Scientist: The surface this antibody Fv covers on a bacterial parvulin-like PPIase is mostly loops, with some helix and strand, and mixes charged side chains with hydrophobic ones.

The target is: MADQVGAAHILLMYAGSARSTATRSKEEALQQIKDMKTEIDNGADFGELAQQHSDCPSGASGGDLGTFGRGQMVPEFEQAAFSMEVGATSDVVETDFGYHLIQRTA

The starting binder is: VH: EVQLVQSGAEVKKPGSSVKVSCKASGGTFSSYIISWVRQAPGQGLEWMGAIIVATGTTNYAQKFQGRVTITADESTSTAYMELSSLRSEDTAVYYCAREGMGERGLDYWGQGTLVTVSS VL: NFMLTQPHSVSESPGKTVTISCTRSSGNIISSYVQWYQQRPGSAPTTVIYENNKRPSGVPDRFSGSIDSSSNSASLTISGLKTEDEADYYCQSHIDPDIIYIFGGGTKLTVL

A model of the two together, with the target as the first chain:
Amino acid sequence: MADQVGAAHILLMYAGSARSTATRSKEEALQQIKDMKTEIDNGADFGELAQQHSDCPSGASGGDLGTFGRGQMVPEFEQAAFSMEVGATSDVVETDFGYHLIQRTA
Amino acid sequence: EVQLVQSGAEVKKPGSSVKVSCKASGGTFSSYIISWVRQAPGQGLEWMGAIIVATGTTNYAQKFQGRVTITADESTSTAYMELSSLRSEDTAVYYCAREGMGERGLDYWGQGTLVTVSS
Amino acid sequence: NFMLTQPHSVSESPGKTVTISCTRSSGNIISSYVQWYQQRPGSAPTTVIYENNKRPSGVPDRFSGSIDSSSNSASLTISGLKTEDEADYYCQSHIDPDIIYIFGGGTKLTVL
């Protein structure tokens, strides 16, 4: 059975999250990522939002992380990515790095 | 000026454990991600695992799962790596290194700690 | 996880240019940053390139980094080679969002 998925993500870091140089607060990051989820649910392009806003270098490629298996991402991210249908976008996912939206691409 | 100073060289017998310390200075230790990287004689760099100091979250290379434990003590600004069930193949220089903010990779390295495992 | 493959060794004469490749086995090279470390014998590694193509303060501008998405690889280029550049060089990337680090196997640069 295949145990690989493809996904893209948007990451908003906040002051004090892992690796962060962001100055936004945790509360601001949460509100901003929720607003992006709403925009995506209303038809905004996930990849464009990733390019404009993501704190991850993958934002330059529309948030694309390629294909990965279990054990290659933090648990919260993995749980979300493996549980979604292809084409779906997650609710907000929190990790030590900040807040994510995840889109299952394969 | 961030500095990472490691404990001194150790000679160990097979089957024992070693715990190497890595004391940080010159920055805010609670914001660090500390990696441990080893290098056997004549070999390349081998990542062992890391810790996010603020949360205590760890991840370990699969090769070392079950034998390595990485910890941090914020009160002393010190990270530790403990490797158990030592074998001769574990003879190496063990480095700690800090992940730089803004995804700079491992921007500050300790001086290395030689661990020799011999019977 | 992916692997980063480097040539085992390269050599070139003083004053010339050398390029060391770092090919990613799966996933896209542009999805994470690539770092390059220099290690002289008996010393800890030091960063010569971070975030694909940026130099830390004090690293000469004859060191440069690049990404080629078509070959899924990163490259370290050293121009105007000096005998002091003789060292081992490692590429490194990490898996986001995670704290897992992947090193290339290392390349021994000999300056003849």

Colleague: Every structure and outcome here is a computed prediction, and none has been measured experimentally. Numbering runs sequentially along each chain. Let's mark binder residues heavy or light; the rest belong to the target.

Scientist: The first trial takes heavy isoleucine 52 to valine. The isoleucine rests against the target's Ala18 and Asp96. What does that do to binding?

Colleague: It weakens predicted binding. No reliable pose emerges, but valine is one carbon shorter and may not reach those neighbours as well.

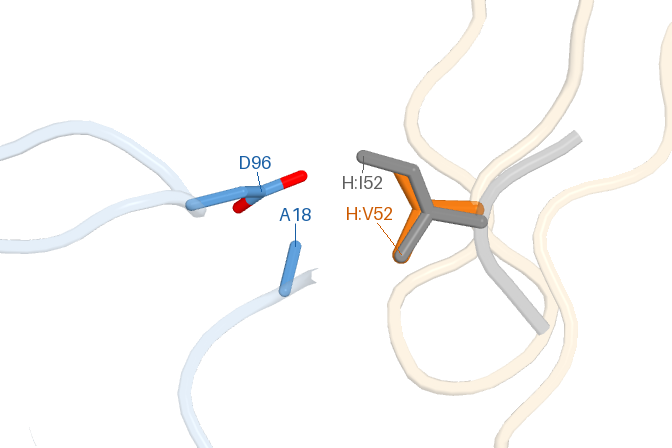
Heavy isoleucine 52 (gray) to valine (orange), with target Ala18 and Asp96 in blue. Only one of the repeated predictions is pictured each time, with dashes for its possible hydrogen bonds; the description keeps to bonds found in a majority of the models.

Scientist: Heavy Gly102 shares a backbone hydrogen bond with Arg19. Would I regret ordering heavy glycine 102 to asparagine?

Colleague: Not really; predicted binding is about unchanged. Asparagine only grazes Arg19 and Thr21, while heavy Ile52 gains contact with Phe97. Gains and losses may cancel, and the start remains the incumbent.

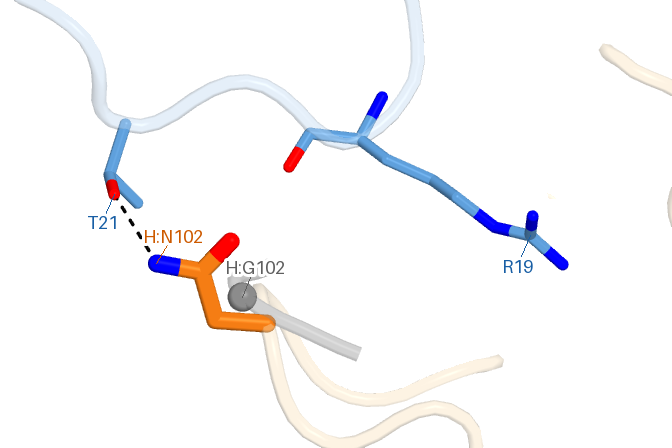
Heavy glycine 102 to asparagine, beside target Arg19 and Thr21.

Scientist: Light Ile99 leans on Phe97. With light isoleucine 99 to tryptophan, does the binder hold on as well?

Colleague: Yes, about as well in the model. Tryptophan touches both Val74 and Phe97, but light Pro97 loses Phe97, so the bigger ring seems mainly to redistribute packing.

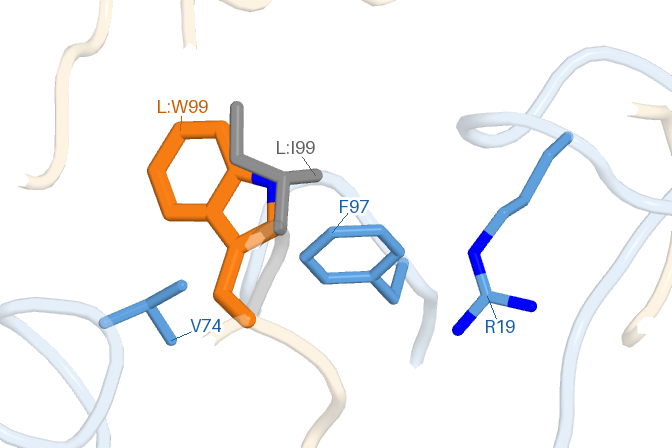
Light isoleucine 99 to tryptophan, with target Arg19, Val74 and Phe97.

Scientist: Back at the contact with Ala18 and Asp96, what does heavy isoleucine 52 to arginine do?

Colleague: It lowers predicted affinity, and its placement is uncertain. Arginine could in principle pair with Asp96, but both substitutions here suggest a preference for isoleucine's hydrophobic shape.

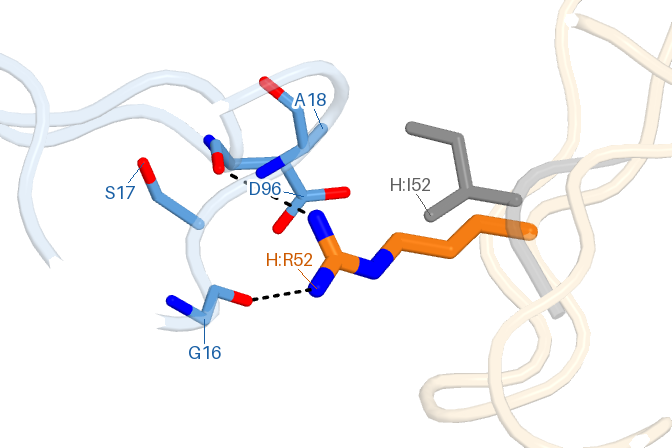
Heavy isoleucine 52 to arginine, near target Ser17, Ala18 and Asp96.

Scientist: Light Ile95 sits against Met73. Is light isoleucine 95 to tyrosine something I'd regret?

Colleague: Not really; computed binding holds steady. Tyrosine lies against Gln72 instead, apparently trading one contact for a comparable one.

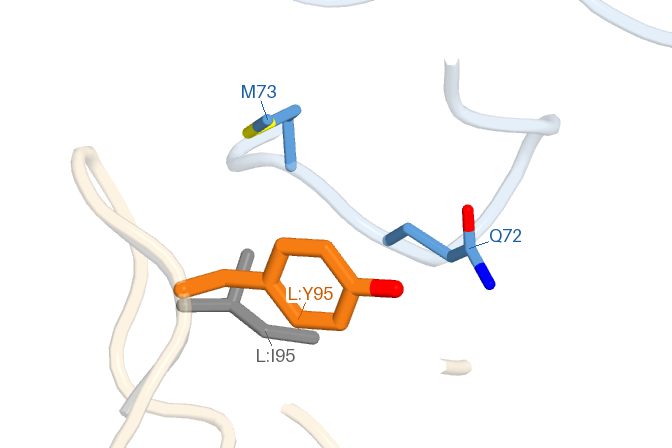
Light isoleucine 95 to tyrosine, with target Gln72 and Met73.

Scientist: Light Ser31 hydrogen-bonds to the backbone of Asp64. Is the hold as good with light serine 31 to leucine?

Colleague: No, it's predicted to hold less well, with no dependable pose. Leucine has no hydroxyl, but other variants lose that bond without harm, so its bulk may matter more.

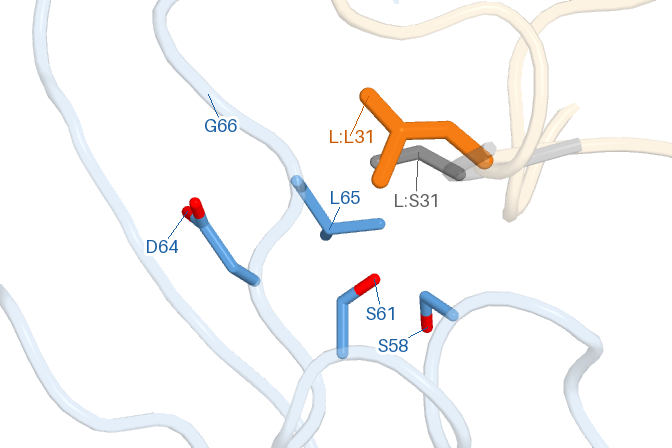
Light serine 31 to leucine, near target Ser58, Ser61 and Asp64.

Scientist: Heavy Glu103 lies along Arg19. How does heavy glutamate 103 to valine affect binding?

Colleague: Modelled binding weakens. The new contacts are unclear; perhaps a short, branched side chain fits poorly alongside the arginine.

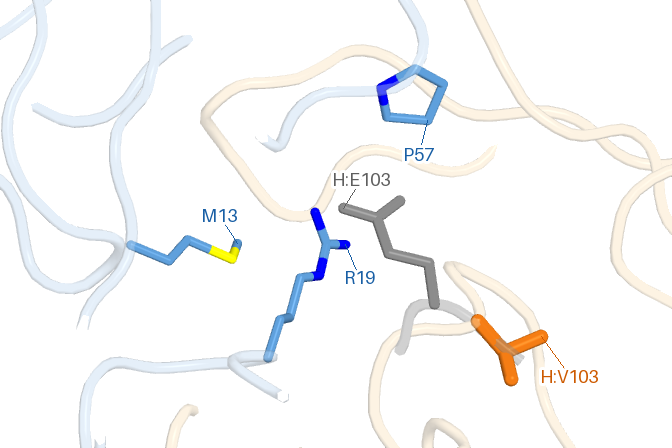
Heavy glutamate 103 to valine, with target Met13, Arg19 and Pro57.

Scientist: Heavy Glu99 presses against Arg19 and forms a salt bridge with it. Would I regret heavy glutamate 99 to glycine?

Colleague: Probably; predicted binding gets much worse. There's no trustworthy structure, but glycine offers neither charge nor side-chain packing, which likely leaves Arg19 poorly held.

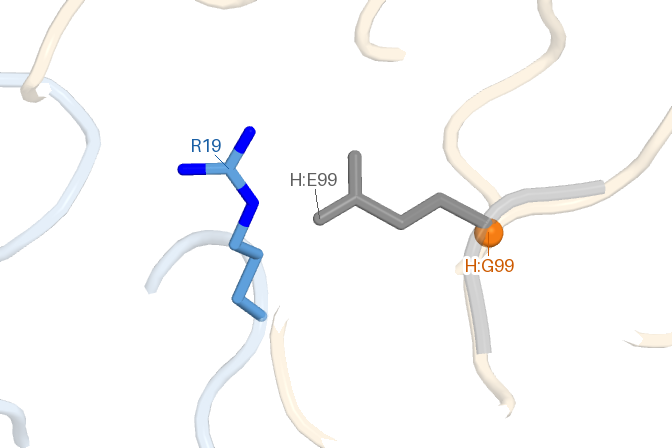
Heavy glutamate 99 to glycine, laid onto the earlier pose beside target Arg19.

Scientist: Light Ile30 touches Ser61. Does the grip survive light isoleucine 30 to leucine?

Colleague: Yes, it's expected to be about as good. Leucine makes a backbone hydrogen bond with Ser58, and light Asn28 reaches Asp64 and Leu65, while light Ser31 lets go of Asp64. This loop seems able to rearrange at little cost.

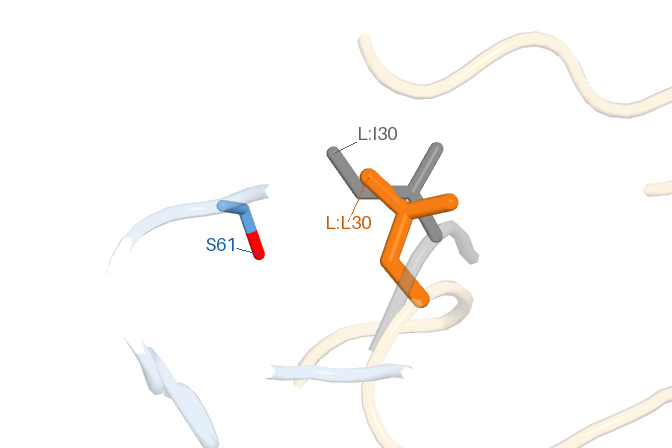
Light isoleucine 30 to leucine, beside target Ser61.

Scientist: Returning to the salt bridge with Arg19, what does heavy glutamate 99 to arginine do?

Colleague: It sharply weakens predicted binding, leaving the pose unsettled. A positive charge would probably repel Arg19. Together with the glycine result, that argues for an acid here.

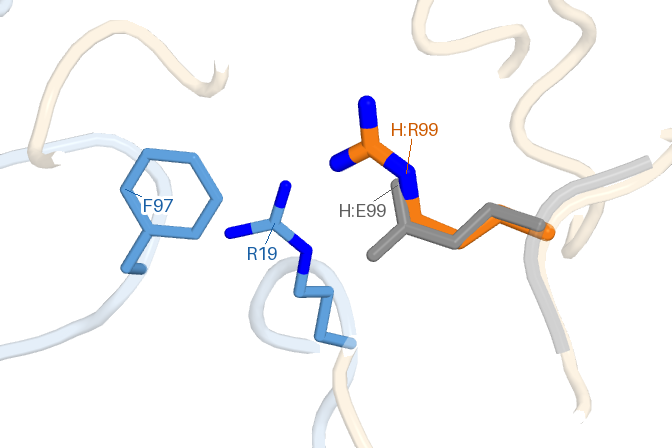
Heavy glutamate 99 to arginine, laid onto the earlier pose with target Arg19 and Phe97.

Scientist: Heavy Ile33 just brushes Ala18 and Arg19. Is heavy isoleucine 33 to aspartate an order I'd regret?

Colleague: Probably; computed binding is far worse. No clear pose results, and such faint contacts don't explain the drop. Burying a charge among the binder's own loops is one possibility.

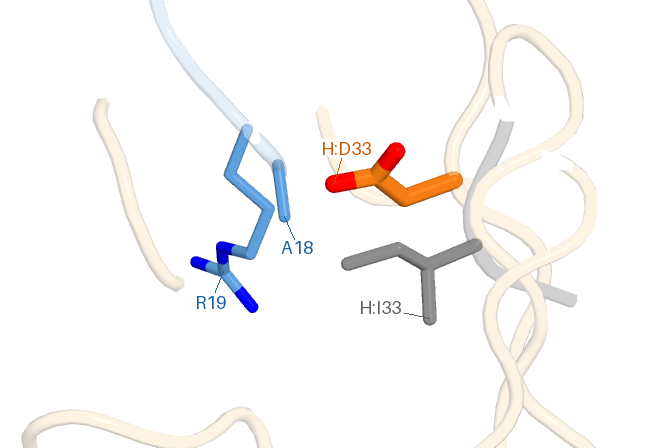
Heavy isoleucine 33 to aspartate, near target Ala18 and Arg19.

Scientist: Take heavy glutamate 103 to arginine, where the glutamate flanks Arg19. Does that variant hold on as well?

Colleague: Yes, about as well, by prediction. The new arginine still lies against Arg19 despite their like charges. Since valine fares worse, length and flexibility seem to count more than charge here. The start is still the incumbent.

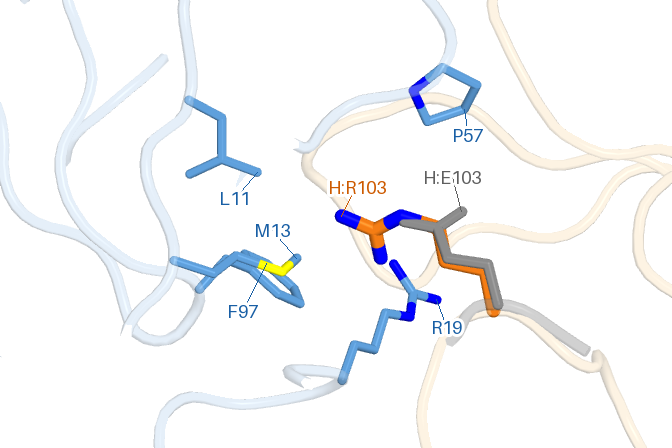
Heavy glutamate 103 to arginine, with target Met13, Arg19, Pro57 and Phe97.

Scientist: Heavy Arg104 has no consistent contact with the target. What does heavy arginine 104 to tyrosine do to binding?

Colleague: It greatly strengthens predicted binding, and this variant becomes the incumbent. Tyrosine settles against Arg19 and Pro57, while heavy Ile52 gains Phe97 and heavy Met101 gains Arg19. An aromatic face suits both arginine's flat tip and proline's ring, and removing a positive charge near Arg19 may also help.

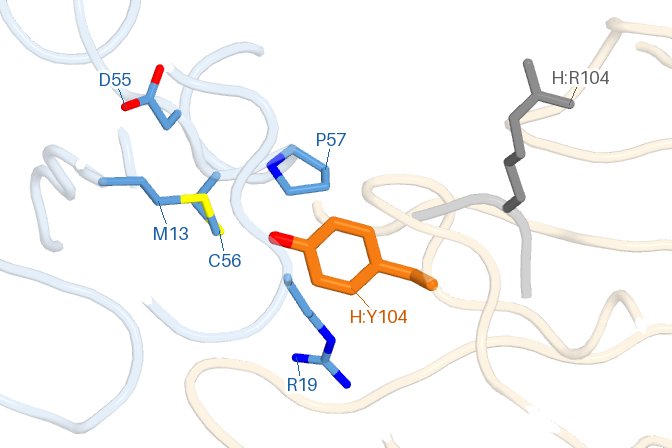
Heavy arginine 104 to tyrosine, with the old binder laid onto the new pose near target Arg19, Cys56 and Pro57.

Scientist: In that design, light Asp98 touches Val74 and has a backbone hydrogen bond to Arg19. Would I regret light aspartate 98 to tyrosine?

Colleague: Probably; modelled binding gets worse. Tyrosine contacts Val74 and Phe97, but the bond to Arg19 disappears, and heavy Met101 loses Arg19 and Thr21. Fitting the ring in may disturb the surrounding loops.

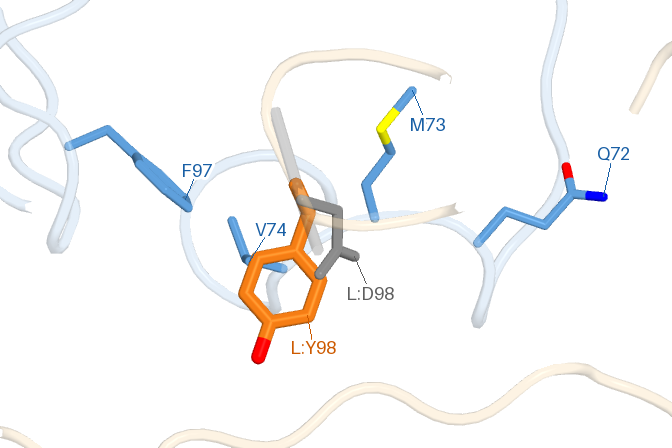
Light aspartate 98 to tyrosine, with target Met73, Val74 and Phe97.

Scientist: Light Tyr33 rests on Pro57. Does light tyrosine 33 to methionine keep the same hold?

Colleague: No, the predicted hold is weaker. Methionine still touches Pro57, but light Asp96 gives up its salt bridge with Arg19 and hydrogen-bonds to Ser58. The ring may both fit proline better and help orient that aspartate.

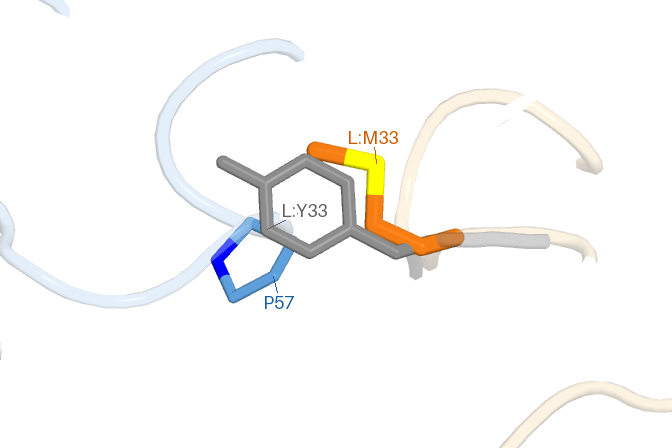
Light tyrosine 33 to methionine, beside target Pro57.

Scientist: Heavy Met101 lies across Arg19, Ser20 and Thr21. What does heavy methionine 101 to lysine do?

Colleague: It strengthens computed binding and joins heavy Tyr104 in the incumbent. Lysine only skims those residues, so the contacts don't explain the gain. The position may simply suit a side chain comfortable in water.

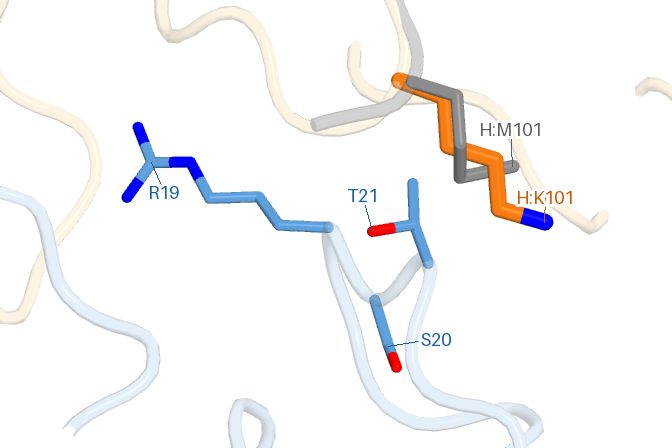
Heavy methionine 101 to lysine, with target Arg19, Ser20 and Thr21.

Scientist: Light Asp98 now touches Met73 and Val74, hydrogen-bonds to Val74's backbone and keeps its backbone bond to Arg19. Would I regret ordering light aspartate 98 to serine?

Colleague: No, predicted binding improves greatly, and this becomes the incumbent. Serine keeps only the bond to Arg19, while light Ile95 gains Met73 and light Pro97 gains Val74. A small, neutral residue probably lets the loop settle onto this hydrophobic patch without aspartate's charge or tyrosine's bulk.

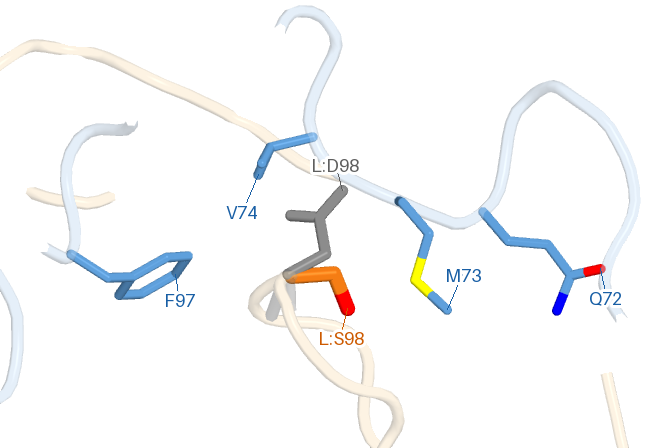
Light aspartate 98 to serine, with target Met73, Val74 and Phe97.

Scientist: Which design comes out best overall?

Colleague: The one carrying heavy arginine 104 to tyrosine, heavy methionine 101 to lysine and light aspartate 98 to serine. It's predicted to bind far better than the start, with a confidently modelled interface.

Its sequence is: VH: EVQLVQSGAEVKKPGSSVKVSCKASGGTFSSYIISWVRQAPGQGLEWMGAIIVATGTTNYAQKFQGRVTITADESTSTAYMELSSLRSEDTAVYYCAREGKGEYGLDYWGQGTLVTVSS VL: NFMLTQPHSVSESPGKTVTISCTRSSGNIISSYVQWYQQRPGSAPTTVIYENNKRPSGVPDRFSGSIDSSSNSASLTISGLKTEDEADYYCQSHIDPSIIYIFGGGTKLTVL

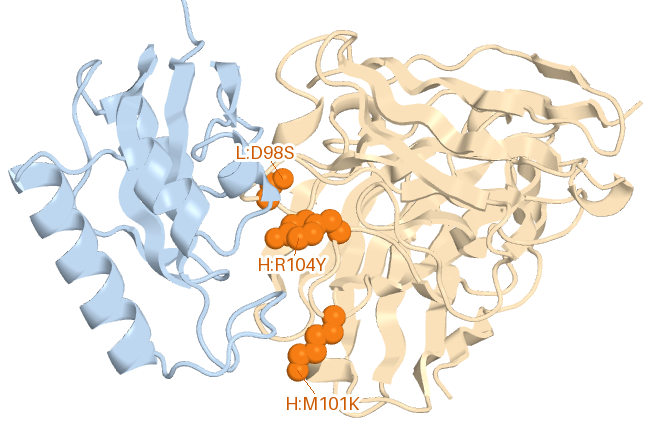
The final complex, with the target pale blue, the binder pale orange and the substituted side chains as orange spheres.

Scientist: So what does this target want from a binder?

Colleague: The predictions favor surrounding Arg19, with salt bridges from heavy Glu99 and light Asp96, backbone hydrogen bonds from heavy Gly102 and light Ser98, and an aromatic ring at heavy 104. That ring also covers Pro57, together with light Tyr33.

They favor close hydrophobic packing too. Light Pro97 nestles among His9, Met73, Val74, Phe77, Phe97 and His100, beside a small, neutral residue at light 98. Heavy Ile52 spans Ala18, Asp96 and Phe97, while heavy Thr55 and heavy Thr57 hydrogen-bond to the target's Asp96. Lysine is preferred to methionine at heavy 101, and light 30, 95 and 99 and heavy 102 tolerate the substitutions tried.

Above all, the predictions argue against losing the acid at heavy 99 or adding one at heavy 33. They also disfavor valine or arginine at heavy 52, valine at heavy 103, methionine at light 33, and bulky side chains at light 31 and 98.